Reshaping a minibinder against dTMP kinase

This site on dTMP kinase posed a problem of grease and charge. Its helices presented leucines, isoleucines and aromatic rings, bordered by arginines and acidic residues. A binder had to cover the nonpolar surface snugly while leaving the charged groups either a partner or access to water.

Target sequence: MNTRQEKPYAGTFIVFEGIDGAGKTTQANKAYEYLSGLKIPTILTCEPGGTQFGSNLRAWLKSDVQLTPRLQFLGMILDRLEHVNNVIRPQLLQGTVVLCDRFTWSTIAYQGALGLHRDIIDTMNRFATTDGCNVDPDLILLYDTELQIARERMKSDDRYEKMDDKFYTEVIKTYNQLGYYWDNCHVIDGGQTEDKVWETTKKWLDKILQLC

Starting binder sequence: GRRRLSKSERKEMIKEFKELAEELADIILKIAKKKGGDDDDDDDDPDYASLRSVIRQQKENFKYMEKNEVVDPDVIEVEFRNLFKLLMLVFNR

Folding the sequences together gives this model.
């Protein structure tokens, strides 16, 4: 259940979360094709890299030096600020369905596992999402896939591929805690076939968008 | 839910915000110097001197907040918004 009495936009904000290899990107693409086929105004976007500015800034941060957890965190927050202000919020205000591959929970889970304090992450996420009307997800789909299955699906060029199992266990633990406490999160078994996972994804899309 | 922060937790939190702000400030200055295009002139550049002065004030604001245990998220967010505006100015040049 959303804790707010009234959201400040007509659009619907749907976020896809999970570890690398969990299947979320495939499902976000299927969601976009499905809703576009129904002629529902929809965009598909992602974080990081949802804007050219964010991509350029991250490239600058990587150009000279090993990224520290603080630099990675700053880059993610700046990317999100620009993405929310220039892509997500304008579309939500126009009534568009926004499908976003990763959002604030990714920063909580991944940067938290790198050692950043949760209260710092929460404060900076709020900063990035409230520089105008508040932007909160209406629905979060959390793709829960066993780590070994997810690793079999990971590409060799995935950003976190070389992180050990302890790191990913902490990321998964954080996602599970977030999903337990938030009423508008639905956990989806990502270990199933792509089509079976889609049946569940579609069910929740239809429900939040009142299509069934 | 979540418990309220203890005094020691508040002190640690504002210290970490200060350190994050210092790292952001250093990035802003590094970008401004690199975009200036001349390695030796930045210290005498009035625009760069003005930027350094603004950043010094922002760092002093966080020192004040640490000393006085100010951990209000709204105050912290305002200070970071000011730093991010400076970053946007130097990055987009």
């Amino acid at each position: 259940m959303n804790t707010r009495q009234e959201k400040p936009y007509a659009g619907t904000f749907i976020v896809f979360e999970g570890i690398d290899g969990a299947g979320k990107t495939t499902q976000a693409n299927k969601a976009y094709e499905y809703l576009s086929g129904l002629k529902i105004p929809t965009i598909l976007t992602c974080e990081p890299g949802g804007t050219q500015f964010g991509s350029n800034l991250r490239a600058w941060l990587k150009s000279d030096v090993q990224l520290t957890p603080r630099l990675q965190f700053l880059g993610m927050i700046l990317d999100r600020l620009e993405h929310v202000n220039n892509v997500i919020r304008p579309q939500l205000l126009q009534g568009t369905v926004v499908l976003c591959d990763r959002f604030t929970w990714s920063t909580i889970a991944y940067q938290g596992a790198l050692g950043l304090h949760r209260d710092i992450i929460d404060t900076m996420n709020r900063f990035a999402t409230t520089d105008g009307c508040n932007v909160d997800p209406d629905l979060i789909l959390l793709y829960d896939t066993e780590l070994q299955i997810a690793r079999e699906r990971m590409k060799s060029d995935d950003r976190y591929e070389k992180m050990d199992d302890k790191f990913y266990t902490e990321v998964i633990k954080t996602y599970n805690q977030l999903g337990y406490y938030w009423d508008n999160c639905h956990v989806i078994d990502g270990g199933q076939t792509e089509d079976k996972v889609w049946e569940t994804t579609k069910k929740w899309l239809d429900k939040i968008l009142q299509l069934c | 839910g979540r418990r309220r922060l203890s005094k020691s937790e508040r002190k640690e939190m504002i210290k970490e915000f200060k350190e994050l702000a210092e790292e952001l400030a250093d990035i802003i200055l590094k970008i401004a110097k690199k975009k200036g295009g001349d390695d030796d002139d930045d210290d005498d550049d009035p625009d760069y001197a003005s930027l350094r002065s603004v950043i010094r004030q922002q760092k002093e604001n966080f020192k004040y907040m640490e000393k006085n245990e100010v951990v209000d998220p709204d105050v912290i967010e305002v200070e970071f918004r000011n730093l991010f505006k400076l970053l946007m100015l130097v990055f987009n040049r």

All structures and binding changes described here came from computer prediction, and none was measured at the bench.

The 93-residue binder met the target with two helices. Helix 1 laid L20, L24 and I27 along a patch that included target L61, L71 and L74. Helix 3 set F84 among five nonpolar target residues and F91 beside target F53 and W60. At the edges, binder E19, E77 and R81 formed salt bridges with target R70, R126 and D131, respectively. Each candidate was made from the running best, initially this starting design, and every replacement was in the binder.

Candidate 1. From what the model said, L5→N likely had no effect on binding. This loop position only grazed target D119, whether it held leucine or the polar asparagine, so there was little to gain or lose. The replacement was not kept.

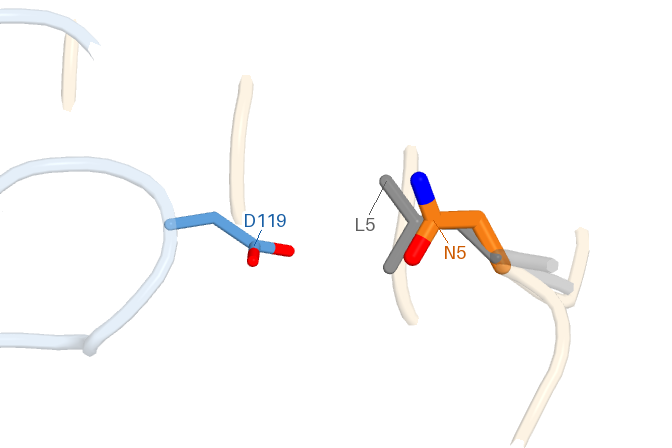
L5→N near target D119, with the old side chain in gray, the new one in orange and target residues in blue. Throughout, dashed lines are the polar contacts of just the one model drawn; the text follows the consensus of the predictions, so the two can differ.

Candidate 2. Assuming the binder acquired E77→D/M88→E/F91→M, the complex was expected to be far less stable. On helix 3, E77 had paired with target R126, M88 had touched target F53 and E82, and F91 had covered target F53, N56, L57 and W60. The new binder could not be placed reliably, leaving its contacts unknown. A glutamate beside target E82 may have been repelled, but no replacement could be blamed alone. All three were dropped.

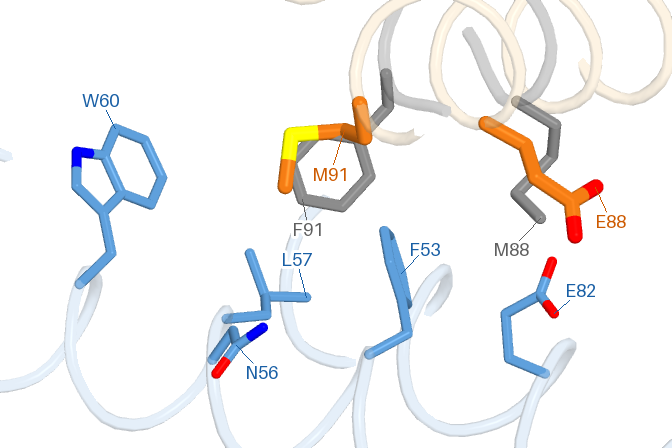
F91→M/M88→E with target F53, N56, L57, W60 and E82.

Candidate 3. Here L5→T kept predicted binding steady. Threonine gave up the loop's faint touch on target D119, and binder L24 lost contact with target L74. Neither loss seemed to matter much, and the starting design remained the running best.

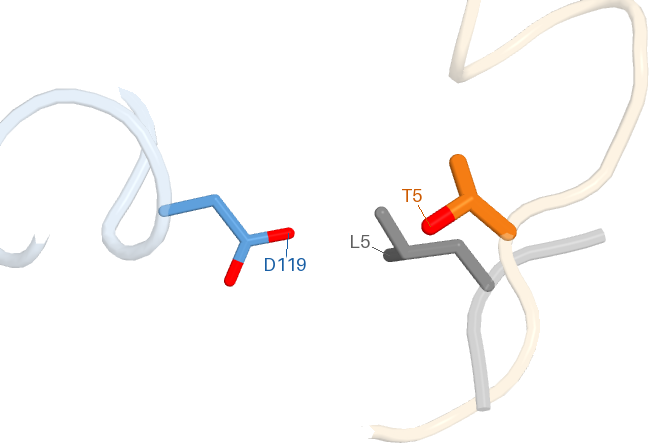
L5→T shown with target D119.

Candidate 4. In terms of predicted binding, F17→Y made the binder superior to the running best. The ring on helix 1 still rested against target I120 and T123, and tyrosine added a hydrogen bond to that threonine. Gaining a polar partner while preserving the ring's packing probably explained the benefit, although binder L24 lost contact with target L74. Y17 was carried forward.

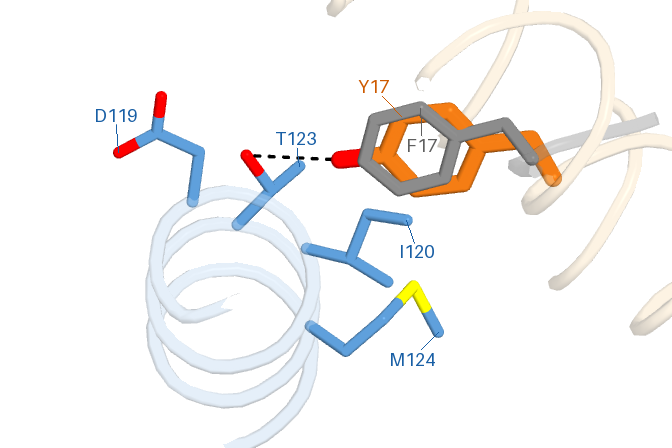
F17→Y with target D119, I120, T123 and M124.

Candidate 5. According to the model, G1→L likely left binding unchanged. Neither residue held a lasting target contact from the tip of the chain, so the added nonpolar side chain apparently had nothing to cover. Glycine stayed.

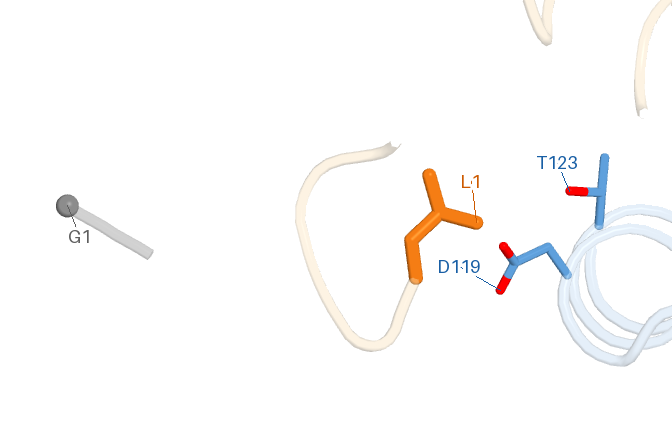
G1→L with target D119 and T123, the old binder overlaid on the new pose.

Candidate 6. With K30→Y/R81→L, the complex was predicted to be much less stable. K30 on helix 1 had hydrogen-bonded to the backbone of target D64, while R81 on helix 3 had lain against target F127 and paired with target D131. No trustworthy arrangement emerged afterward. Removing two positive charges facing acidic loops was a plausible cause, though their shares could not be separated. The pair was discarded.

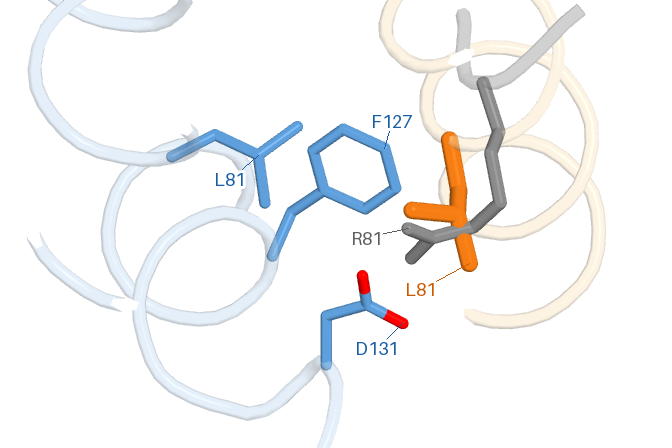
Binder R81→L with target L81, F127 and D131.

Candidate 7. Here F91→I lowered predicted binding. Phenylalanine had spanned target F53, N56, L57 and W60, whereas isoleucine reached only the first. Isoleucine is shorter and branches next to the backbone, which probably kept it from extending across the patch. The running best retained F91.

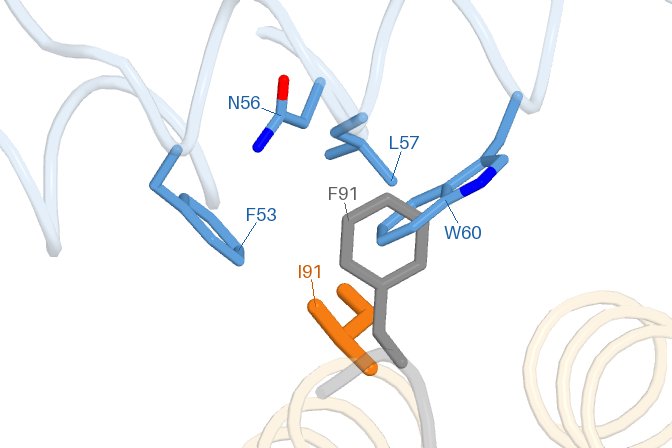
F91→I with target F53, N56, L57 and W60.

Candidate 8. For binding the target, Y17→Q/K30→R/R81→V made the binder far inferior to the running best in the model. The set removed the ring that lay on target I120 and T123, altered the hydrogen-bond donor to target D64, and took away the charge paired with target D131. The resulting complex was too uncertain to interpret, and the set was dropped. As in candidate 6, suspicion fell on the loss of binder R81, but K30 had also changed both times.

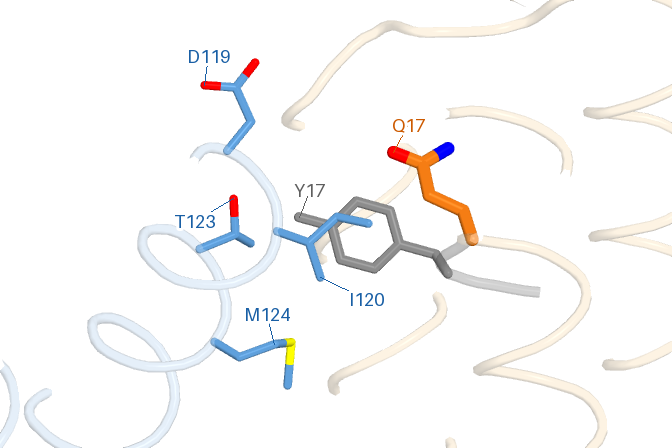
Y17→Q with target D119, I120, T123 and M124.

Candidate 9. From what the model said, I27→A likely enhanced binding. Isoleucine on helix 1 had touched target W60, L61, V65 and L71, and alanine kept only the last. Elsewhere, binder L24 regained target L74 and binder M88 reached target L78, while binder K34 lost its salt bridge to target D64. The smaller side chain may have let the helices settle more comfortably, a reminder that a residue can touch many neighbors and still crowd them. A27 was carried forward.

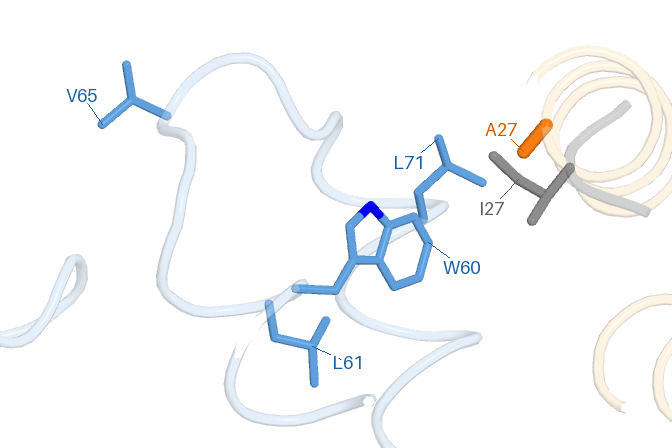
I27→A with target W60, L61, V65 and L71.

Candidate 10. Assuming the binder acquired R81→Q/F84→L, the complex was expected to be far less stable. Glutamine still touched target F127 but lost the salt bridge to target D131. Leucine kept target L78 and F127 but let go of target L74, I77 and M124. Helix 1 also lost contacts, including the hydrogen bond from Y17 to target T123, though binder E77 gained one to that threonine. Thinner central packing and the missing charge may both have contributed, and neither replacement was kept.

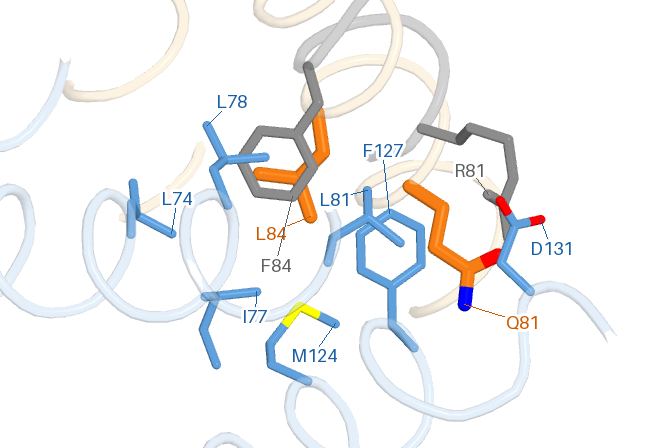
R81→Q/F84→L with target L74, I77, L78, M124, F127 and D131.

Candidate 11. Here P73→N/F91→M raised predicted binding. Proline on helix 3 had only brushed target T123 and R126, whereas asparagine sat against the threonine and hydrogen-bonded to it. Methionine held target F53, L57 and W60, losing only target N56. Its flexible, unbranched chain apparently reached where isoleucine had not. The new hydrogen bond was a plausible source of the gain, but the credit belonged to the pair, and both were carried forward.

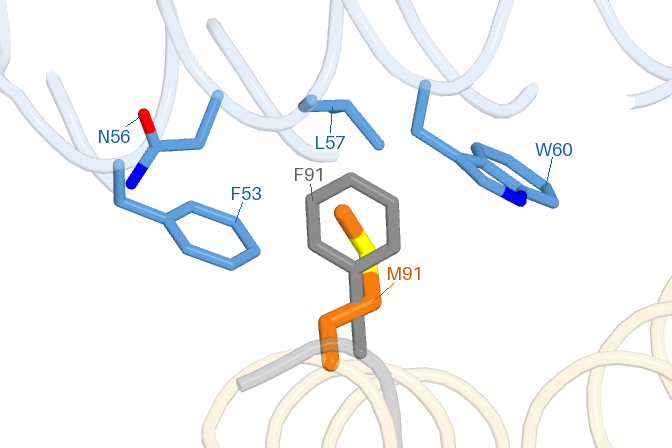
F91→M with target F53, N56, L57 and W60.

Candidate 12. In terms of computed binding, N73→Y left the binder on par with the running best. Tyrosine touched target T123 without the hydrogen bond. Among other losses, binder E77 gave up its salt bridge to target R126, and binder M91 left target F53. The contacts did not explain why these losses cost so little. N73 stayed.

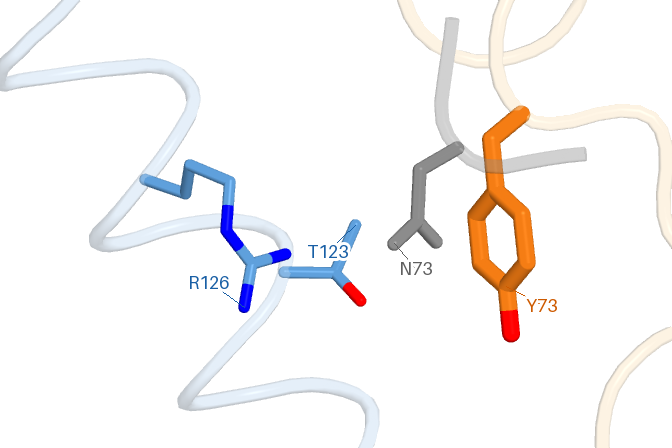
N73→Y with target T123 and R126.

Candidate 13. By the model's account, M13→L/L20→M/L87→V likely strengthened binding. On helix 1, L13 kept target H117 and D119 and added target I120, while M20 retained leucine's partners, target R70, F73, L74 and I120. On helix 3, V87 kept target L78 and added target W60. Other contacts shifted both ways: binder L24 and A27 gained target L71 and V65, for example, while binder M88 lost target L78. A better overall nonpolar fit seemed likely, and the three were carried forward together.

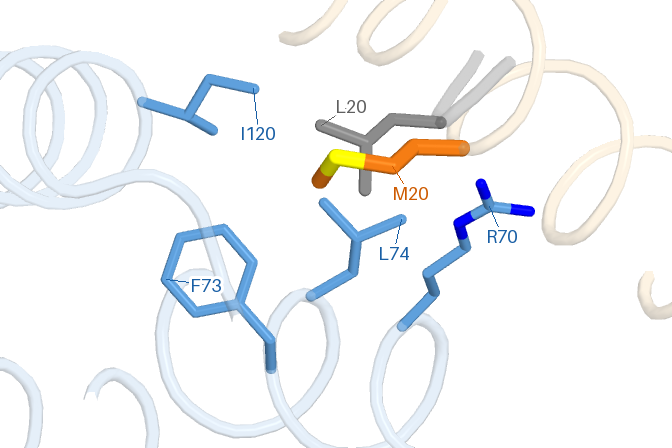
L20→M with target R70, F73, L74 and I120.

Candidate 14. With E77→D, the complex was predicted to be about as stable as before. The shorter acid still paired with target R126 and touched target F127, so length seemed unimportant here. That pointed further toward M88→E as the trouble in candidate 2, although the surrounding sequence had since changed. E77 was retained.

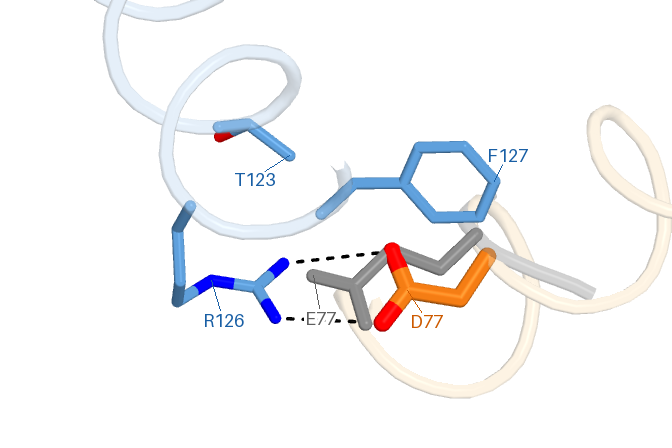
E77→D with target T123, R126 and F127.

Candidate 15. Here R2→S held modelled binding level. The loop arginine had only skimmed target D119 and T123, and serine made no persistent contact. A positive charge merely near an acid apparently contributed little. The replacement was not adopted.

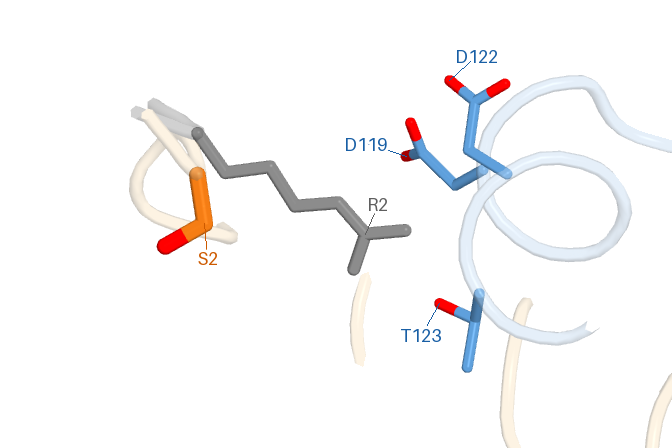
R2→S with target D119, D122 and T123.

Candidate 16. For predicted binding, G1→L, tried on the updated sequence, left the binder comparable to the running best. Neither terminal residue engaged the target steadily. Binder A27 and K34 slipped from target V65 and D64 at no evident cost, and glycine again stayed.

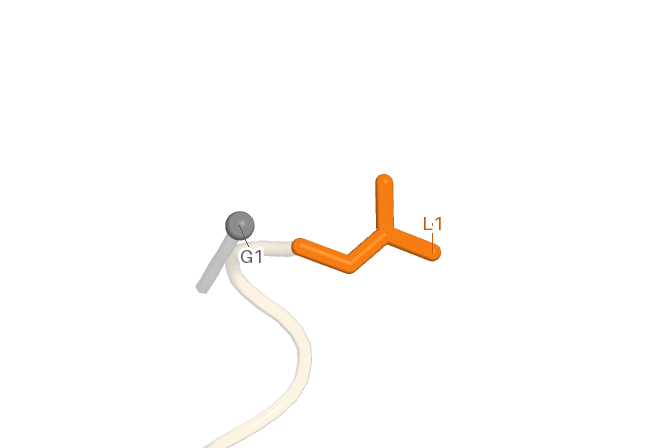
G1→L, with no target residue near enough to draw.

Candidate 17. From what the model said, E19→L/M20→L/M88→R likely had no net effect on binding. L19 traded a salt bridge with target R70 for simple packing, and L20 kept methionine's partners. R88 stayed against target F53 and gained a salt bridge to target E82. One ion pair may have made up for the other, or each change may have mattered little. None was carried forward.

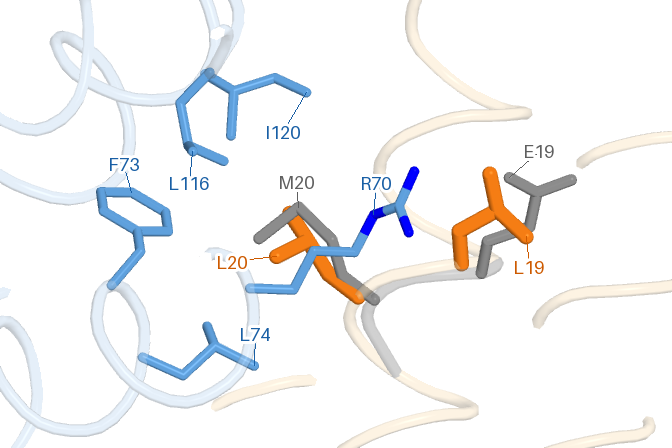
E19→L/M20→L with target R70, F73, L74, L116 and I120.

Candidate 18. Assuming the binder acquired E60→A, the complex was expected to remain about as stable. This position lay on helix 2, outside the binding face, and neither side chain made a sustained target contact. The running best was unchanged.

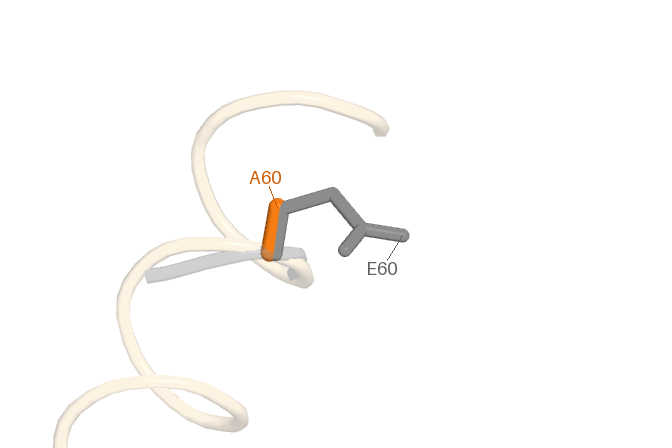
E60→A, with no target residue close enough to show.

The best design overall was candidate 13, predicted to bind far better than the start. It carried M13→L/F17→Y/L20→M/I27→A/P73→N/L87→V/F91→M.

Final binder sequence: GRRRLSKSERKELIKEYKEMAEELADAILKIAKKKGGDDDDDDDDPDYASLRSVIRQQKENFKYMEKNEVVDNDVIEVEFRNLFKLVMLVMNR

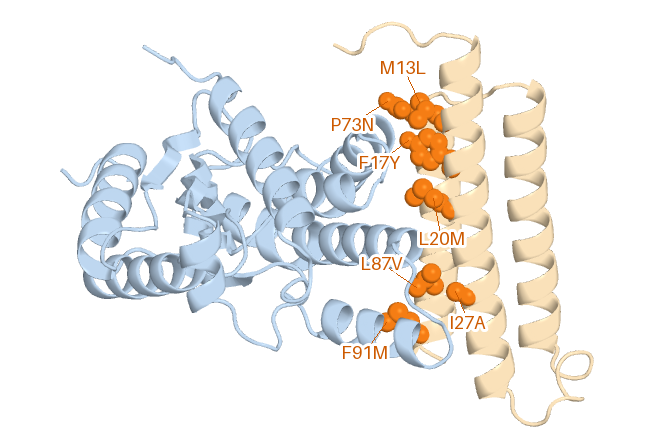
The final complex, with the target in pale blue, the binder in pale orange and side chains that differ from the start as orange spheres.

The predictions favored a binder with a well-fitted nonpolar center. On helix 3, that meant a broad ring at position 84 against target L74, I77, L78, M124 and F127, flanked by binder F80 and V87. Position 91 called for reach, which phenylalanine or methionine supplied. On helix 1, leucine or methionine served at position 20, alongside L13 and L24, while position 27 did better with alanine than isoleucine. Tyrosine was preferred to phenylalanine at 17, although its hydrogen bond to target T123 was absent from the final complex. Binder N73 supplied one there, and even that appeared dispensable.

Around this center, the favored designs matched the target's polar groups, with an acid at binder position 77 for target R126, arginine at 81 for target D131 and F127, lysine at 30 near target D64, and glutamates around target R70. The predictions argued against isoleucine at binder position 91. Less directly, because these changes came in groups, they also argued against shrinking binder F84, removing the charge of binder R81, or placing an acid at 88 beside target E82. The replacements tried in the binder's N-terminal loop and helix 2 offered no predicted gain.